Student: The target is Cyclin I family member 2, with this sequence: MKNPEAAEGRRLVGLLEAALVREARLWKIPILKNGCIQGTDISSLQHQQVILWLGEMSRLFVFCPETYALGVCVLNRMLSTVKAQTKYLKCMAFTSLVLAAKINEEDEVIGSVKDLVVQSGCNFSTAEILRMERIILDKLHWDLYTATPVDFIHIVSHRSTH

The starting binder is this nanobody: QVQLVESGGGLVQAGGSLRLSCAASGSNFRIIMTGWYRQAPGKQRELVAVIYSDGYTKYADSVEGRSTISSDNAKNTVYLQLSSLKPEDTAVYYCNARVGYDDDDDTSRFYWGQGTQVTVSS

The two are predicted to dock like this:
């Protein structure tokens, strides 16, 4: 005789794993050429470091793993689309995470952009972040949701009603 | 908190037209921009058109010349007029709006509607 709570646990893990597989398809790393992301001066090491740094920020802000994953996906798509300079990498990455949070997080979790910048300890201005938000949305053609959010949001919403 | 409700979908013959509506409701909010998206069975969701509160618009190549996005700010409603419809326009159409709650975009959030079905028969 199976424990009903254990069966529900296995089902929820299965749903989460399916959502993460879909997100993994979005974790396409930009093409490298001569040790740098193609078309940029950004090294593989710098890219890895900024992704790890986004993880630290996501934990600091108490964002869910999907928000972090979406933020990394948005960053990587930008790096594959534009000829970014290293000096803008951190701003672009931070803004990618902010957009992901505005899309995925409950209103009570995410504060204002100003609050996030203060918490991060970075020297970004709110104006820089909001300007970068517009650039990212324009460059990605407002297509931040490729392959993910409706099914995952639906799964999460069903859990919260029980 | 803002709710978006799409309407105006339905079955239409190829060459026909539809006007989709996205009505926003809630308290003390403003629409910064609205995007229309569509998702056909087995395909990824794609942008159709976007309109900003200042009137700037942008269209996907697949619908340029066949679509018009417009807004009625007094009703918090955004419209997507689709014309010269083709069977490949068959999809569920969703609106997504960036919504602000004060004088700047700092506290803005994105909201989705539930979708409205458009079916174009050949």
């Amino acid at each position: 005789m199976k424990n009903p709570e254990a069966a529900e646990g296995r089902r929820l893990v299965g749903l989460l794993e399916a959502a993460l597989v879909r997100e993994a398809r979005l974790w396409k790393i930009p093409i490298l050429k001569n040790g740098c992301i193609q078309g940029t001066d950004i090294s593989s090491l710098q890219h890895q470091q900024v992704i790890l740094w986004l993880g630290e920020m996501s934990r600091l802000f108490v964002f869910c793993p999907e928000t972090y994953a979406l933020g990394v996906c948005v960053l990587n798509r930008m790096l594959s689309t534009v000829k970014a300079q290293t000096k803008y990498l951190k701003c672009m990455a931070f803004t990618s995470l902010v957009l992901a949070a505005k899309i995925n997080e409950e209103d009570e979790v995410i504060g204002s952009v100003k609050d996030l910048v203060v918490q991060s300890g970075c020297n970004f201005s709110t104006a820089e972040i909001l300007r970068m938000e517009r650039i990212i949305l324009d460059k990605l053609h407002w297509d931040l949701y490729t392959a993910t959010p409706v099914d995952f949001i639906h799964i999460v919403s069903h859990r919260s009603t029980h | 908190q803002v709710q978006l409700v799409e309407s105006g979908g339905g079955l239409v013959q190829a060459g026909g037209s539809l006007r989709l509506s996205c009505a926003a409701s809630g308290s003390n909010f403003r629409i910064i921009m609205t995007g229309w998206y569509r998702q056909a069975p087995g395909k990824q969701r794609e942008l159709v058109a976007v309109i900003y509160s200042d009137g700037y618009t942008k269209y996907a190549d697949s619908v340029e010349g066949r679509s018009t996005i417009s807004s009625d700010n007094a009703k918090n409603t955004v419209y997507l007029q689709l014309s010269s419809l083709k069977p490949e326009d068959t999809a569920v159409y969703y609106c997504n709006a960036r919504v602000g709650y004060d004088d700047d975009d700092d506290t803005s959030r994105f909201y989705w509607g539930q979708g409205t079905q458009v079916t174009v028969s050949s």

Tutor: Every structure and outcome here is a computer prediction, with nothing measured in the lab.

Student: Numbering each chain sequentially, is complex formation favoured or disfavoured by the binder substitution p.Tyr111Lys?

Tutor: Neither; predicted formation is about the same. Tyr111, in CDR3, hydrogen-bonds to the target's Asp107, whereas lysine finds no lasting partner despite its complementary charge. Elsewhere, binder Asp106 loses hydrogen bonds to the target backbone, and the target's Trp142 trades contact with binder Phe110 for Tyr56 and Lys58. The starting design remains the baseline.

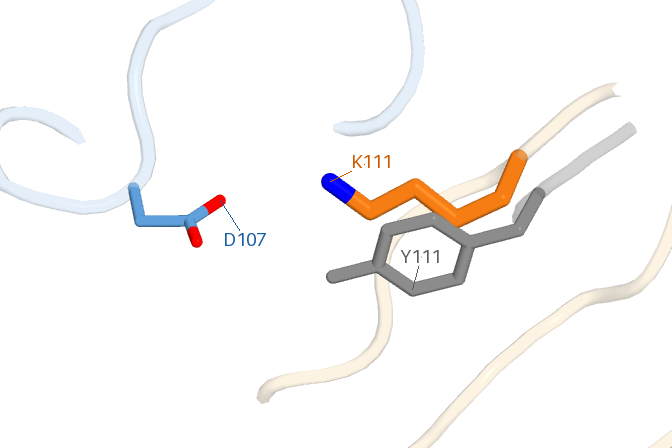
The p.Tyr111Lys substitution beside target Asp107, with the old side chain gray, the new one orange and target residues blue. Dashes in these pictures mark polar contacts in a single prediction; the text follows the consensus of the predictions, so the two can differ.

Student: Does p.Tyr52Phe/p.Tyr56Arg/p.Phe110Thr make this a weaker binder?

Tutor: Yes, it is predicted to be weaker, and the variant cannot be placed reliably on the target. In the baseline, Tyr52 of CDR2 lies against target Arg134 and Trp142, while its neighbour Tyr56 has no consistent contact. Phe110 of CDR3 nestles among target Leu99, Lys102, Ile103 and Trp142. Putting small, polar threonine in that largely greasy site is a plausible cause, but the three substitutions cannot be separated. None is kept.

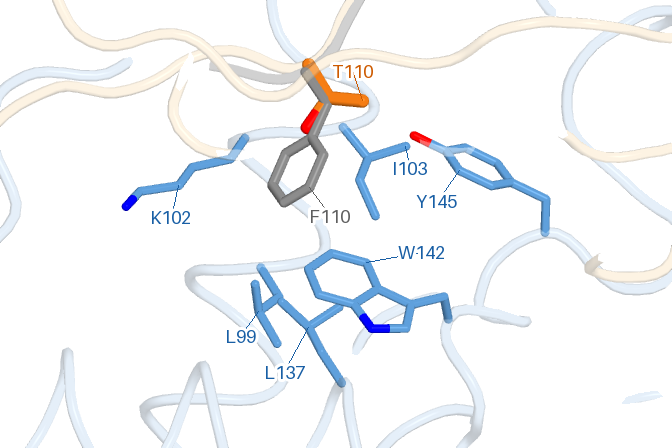
The p.Phe110Thr substitution, overlaid on the baseline pose, with target Leu99, Lys102, Ile103, Leu137, Trp142 and Tyr145.

Student: Which way does p.Met33Ala/p.Tyr52Thr/p.Thr107Tyr shift affinity?

Tutor: Upward, and the predicted rise is large. Binder positions 33, in CDR1, and 52 both still touch target Trp142, now with smaller side chains, though Thr52 gives up the contact with target Arg134. In CDR3, Thr107 only grazes target Ser112, whereas Tyr107 rests against it. The smaller pair may give the bulky tryptophan more room, but no single substitution can take the credit. This variant becomes the baseline.

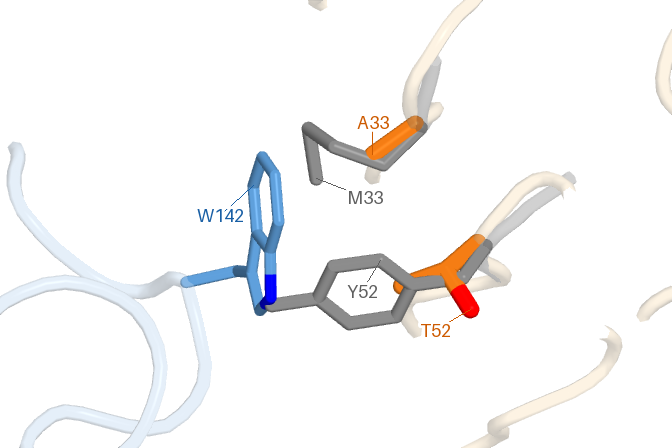
The p.Tyr52Thr and p.Met33Ala substitutions around target Trp142, with the previous binder overlaid on the new pose.

Student: Is the complex favoured or disfavoured by p.Ala33Leu?

Tutor: Strongly disfavoured in the prediction, with no dependable binding arrangement. Ala33 sits directly against target Trp142. Leucine is hydrophobic too, so I infer that its branched bulk is the problem. We keep alanine.

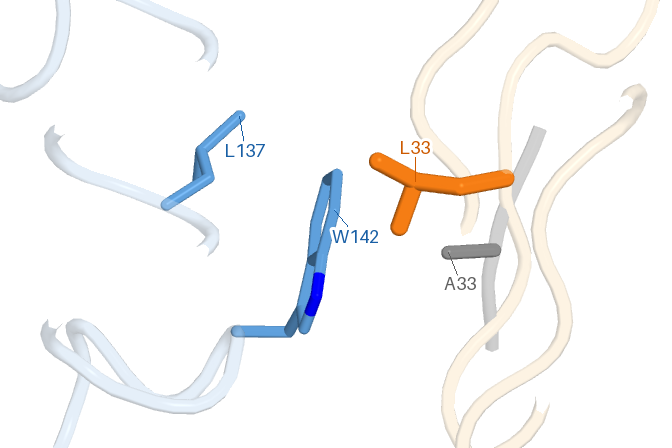
The p.Ala33Leu substitution near target Leu137 and Trp142.

Student: Would p.Tyr111Phe weaken binding?

Tutor: No, predicted binding is equivalent. Removing the hydroxyl ends the hydrogen bond to target Asp107, and the remaining ring makes no persistent contact. Binder Arg109 also loses its hydrogen bond to the backbone of target Ile110. Neither loss seems costly here, and the baseline stands.

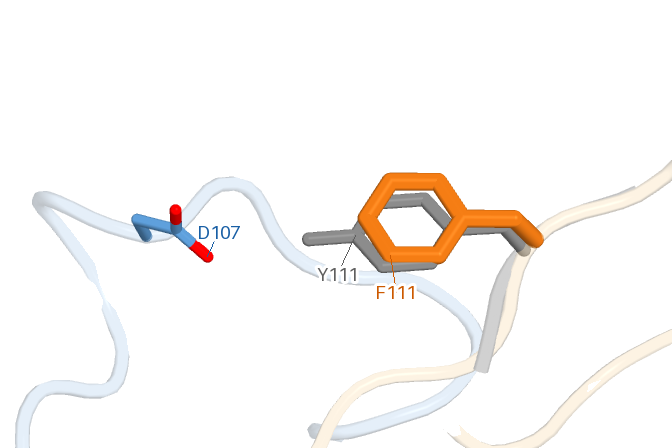
The p.Tyr111Phe substitution beside target Asp107.

Student: In which direction does p.Tyr111Asn move affinity?

Tutor: Neither; it is expected to stay about level. The shorter asparagine does not take over the bond to target Asp107, while a salt bridge appears elsewhere between binder Asp54 and target Arg134. With charged, aromatic and small polar replacements all tolerated, position 111 seems to contribute little. Tyrosine stays.

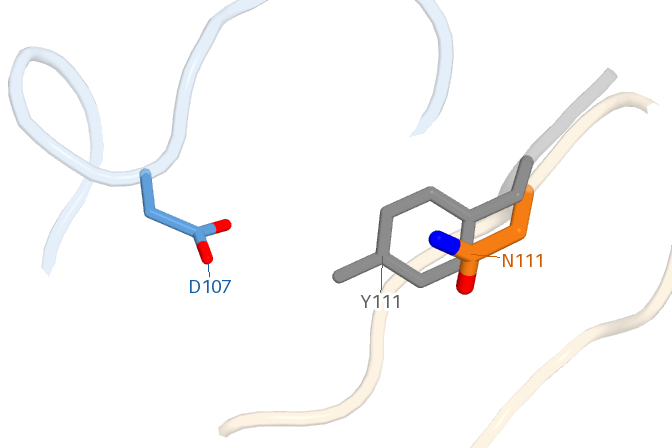
The p.Tyr111Asn substitution beside target Asp107.

Student: Does p.Ala33Arg help or hinder complex formation?

Tutor: It is predicted to hinder it greatly, leaving no trustworthy pose. Arginine puts a long, charged side chain where alanine's methyl group meets target Trp142. Leucine and arginine differ chemically but are both much larger than alanine, which suggests limited space. The starting methionine does have a pose, although it is flexible and has different neighbours. Ala33 remains.

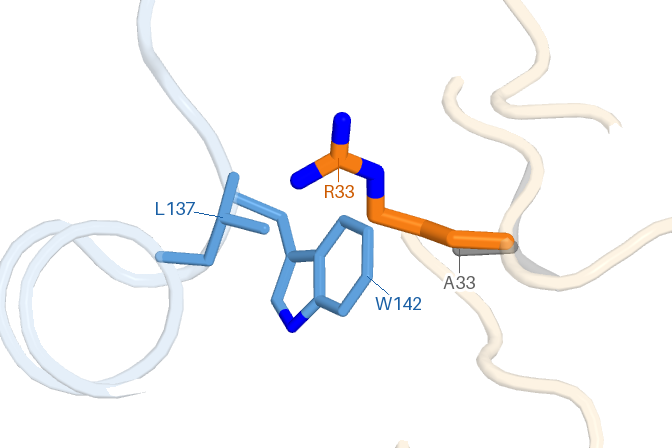
The p.Ala33Arg substitution, overlaid on the baseline pose, near target Leu137 and Trp142.

Student: Is the binder any weaker with p.Tyr56Trp?

Tutor: No, the two are modelled as comparable. In this baseline, Tyr56 hydrogen-bonds to target His141. Tryptophan loses that bond and only brushes target Trp142, so the larger ring apparently adds little and the bond looks dispensable. The baseline is unchanged.

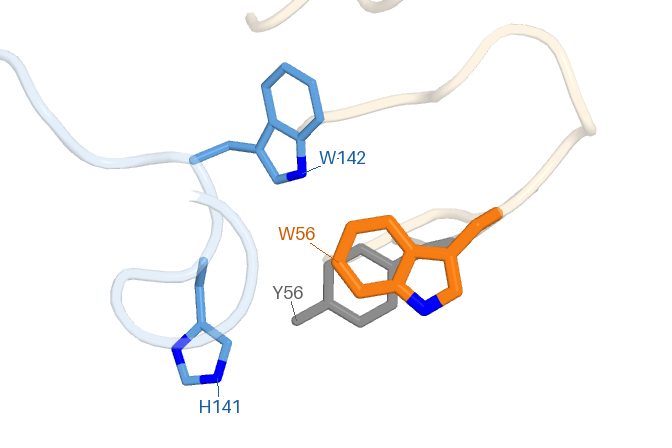
The p.Tyr56Trp substitution near target His141 and Trp142.

Student: What would you predict for affinity with p.Lys58Asn?

Tutor: It likely rises. This CDR2 position rests against target His141 with either side chain, and binder Tyr56 now also leans on target Trp142. A shorter, neutral residue may let this part of CDR2 settle more snugly, though the contacts at 58 itself do not explain the gain. Asn58 joins the baseline.

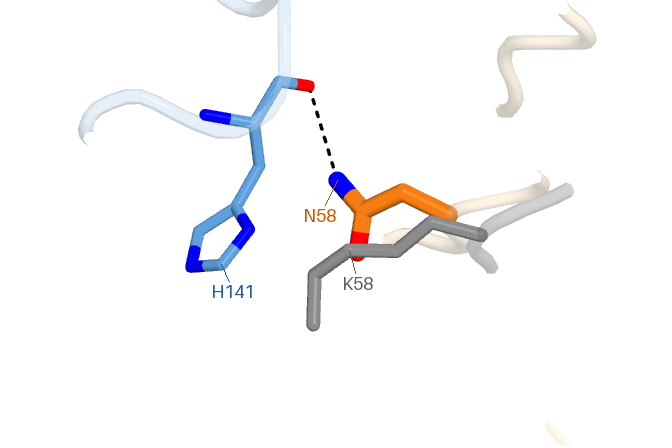
The p.Lys58Asn substitution beside target His141.

Student: Is association favoured or disfavoured by p.Arg98Tyr?

Tutor: Favoured, by the prediction. Arg98, in CDR3, touches target Trp142 and forms a salt bridge with target Glu133, but it also sits near the positive charge of target Lys102. Tyrosine hydrogen-bonds to both Glu133 and Lys102, and packs against Lys102, Leu137 and Trp142. Elsewhere, binder Asp54 gains a salt bridge to target Arg134, and binder Asp105 loses a backbone hydrogen bond to Lys102.

My inference is that a neutral hydroxyl, able to donate and accept hydrogen bonds, suits this pair of opposite charges, while the ring covers the hydrophobic surface beside them. Tyr98 is carried forward.

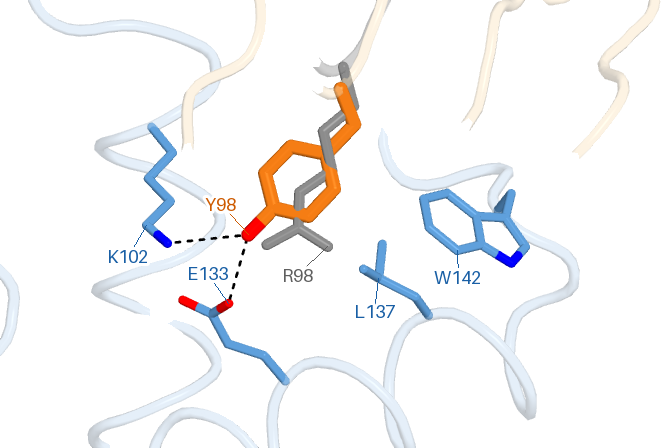
The p.Arg98Tyr substitution among target Lys102, Glu133, Leu137 and Trp142.

Student: Does p.Arg109Ser give a weaker binder?

Tutor: Yes, weaker in the prediction. Arg109 of CDR3 holds a target loop through a salt bridge to Asp107, hydrogen bonds to the backbone of Ile110 and Gly111, and packing against Ile110. Serine keeps none of these, presumably because it is short and uncharged. Binder Tyr98 also loses its hold on target Lys102. New contacts, from binder Asp106 to target Thr126 and from binder Ser108 to target Glu133, apparently do not compensate. We keep arginine.

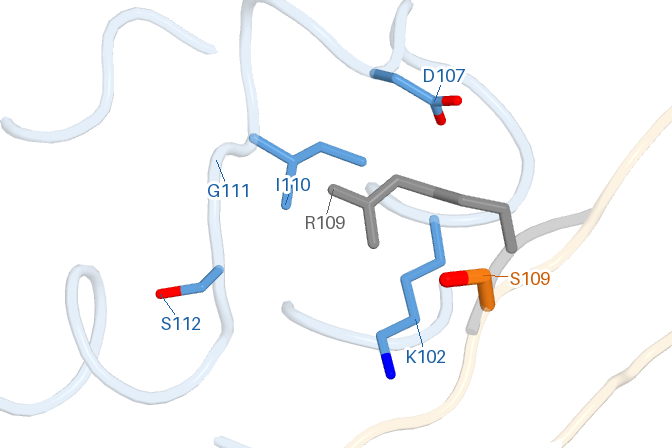
The p.Arg109Ser substitution with target Lys102, Asp107, Ile110, Gly111 and Ser112.

Student: Does affinity go up or down with p.Phe110Leu?

Tutor: Down, and the expected drop is large. Phe110 lies against target Lys102 and Ile103, whereas leucine here reaches only Lys102. Binder Tyr98 stops packing against Lys102, and binder Asp106 moves toward target Thr126, losing its contact with target Ser112 and its backbone pairing with target Val113. The broad, flat ring may brace the surrounding CDR3 in a way leucine cannot. Phe110 stays.

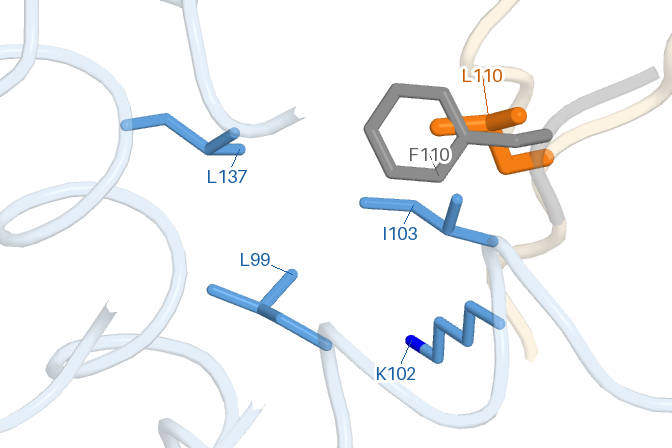
The p.Phe110Leu substitution among target Leu99, Lys102, Ile103 and Leu137.

Student: On the present baseline, is the complex favoured or disfavoured by p.Tyr56Trp?

Tutor: Neither; the prediction is again about even. Both rings now lie against target His141 and Trp142, but tryptophan lacks tyrosine's hydrogen bond to His141. The salt bridge from binder Asp54 goes too, as do hydrogen bonds from binder Asn58 and Arg109 to the target backbone. Retaining the aromatic packing may be enough here. Tyr56 is kept.

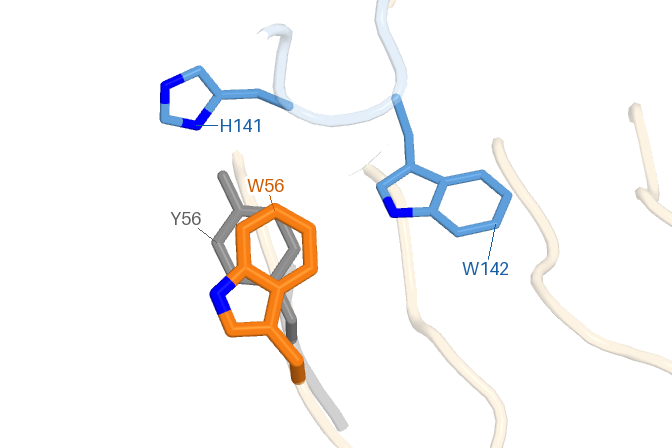
The p.Tyr56Trp substitution beside target His141 and Trp142.

Student: Would p.Tyr98Arg/p.Tyr107Phe/p.Phe110Leu make binding weaker?

Tutor: Yes, it is predicted to be much weaker. Arg98 regains its salt bridge to target Glu133, along with its proximity to the like charge of target Lys102. Phe107 rests on target Ser112 just as tyrosine does. Leu110 touches both target Lys102 and Ile103 this time, yet binder Asp106 again loses Ser112 and its backbone pairing with target Val113, and framework Tyr37 leaves target Tyr145.

Arg98 and Leu110 each fare worse in single comparisons, so both probably contribute, and Phe107 cannot be judged. Merely touching Ile103 does not seem to make leucine a substitute for the ring. The baseline holds.

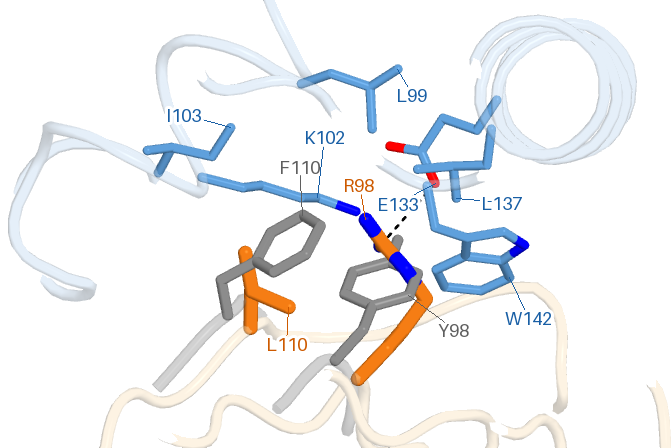
The p.Tyr98Arg and p.Phe110Leu substitutions with target Leu99, Lys102, Ile103, Glu133, Leu137 and Trp142.

Student: Which way does p.Asp105Pro shift affinity?

Tutor: Neither way; it is likely about unchanged. Asp105, in CDR3, only skims target Lys102 and Leu130, and proline skims just Leu130. Binder Asp106 gives up its packing on target Ser112 and its hydrogen bonds to target Val113, settling against target Thr126 and Leu130. Since that backbone pairing disappears here without an evident penalty, its loss alone is unlikely to explain the Leu110 results. Asp105 remains.

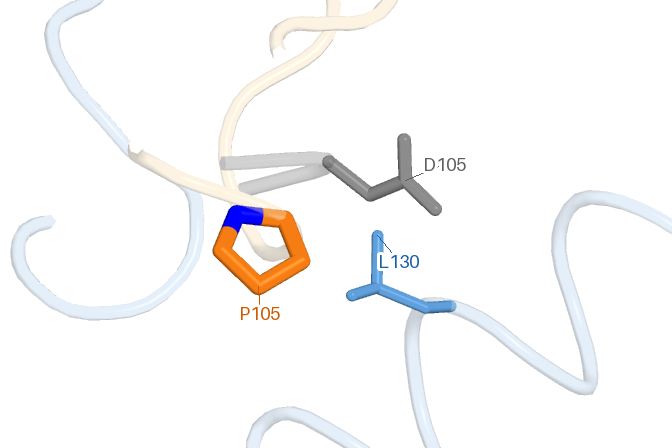
The p.Asp105Pro substitution near target Leu130.

Student: Which design comes out best overall?

Tutor: The one carrying p.Met33Ala/p.Tyr52Thr/p.Lys58Asn/p.Arg98Tyr/p.Thr107Tyr. It is predicted to bind far better than the starting nanobody, and its interface is modelled with confidence. Its sequence is: QVQLVESGGGLVQAGGSLRLSCAASGSNFRIIATGWYRQAPGKQRELVAVITSDGYTNYADSVEGRSTISSDNAKNTVYLQLSSLKPEDTAVYYCNAYVGYDDDDDYSRFYWGQGTQVTVSS

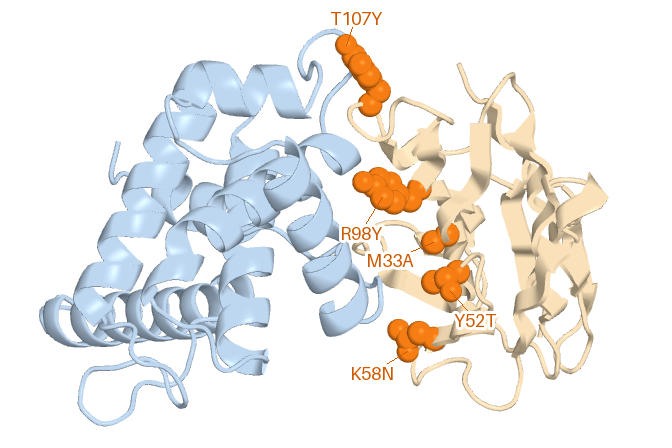
The whole final complex, with the target pale blue, the binder pale orange and the side chains that differ from the start as orange spheres.

Student: So what does this target want from a binder?

Tutor: The predictions favour a close fit around target Trp142, supplied by binder Ile32, Ala33, Val50, Thr52, Tyr56 and Tyr98. Position 33 does best small, and leucine and arginine are to be avoided there. Thr52 and Tyr107 belong to the favoured combination, although their separate contributions are unknown. Beside target His141, either tyrosine or tryptophan serves at 56, and asparagine is preferred to lysine at 58.

In CDR3, they favour a neutral, hydrogen-bonding aromatic at 98, bridging target Lys102 and Glu133, over a positive charge. They favour arginine at 109, reaching target Asp107 and the nearby loop backbone, and phenylalanine at 110, against target Lys102 and Ile103. Avoid shrinking either of those two side chains. Binder positions 105 and 111 tolerate the substitutions tried, with no predicted gain.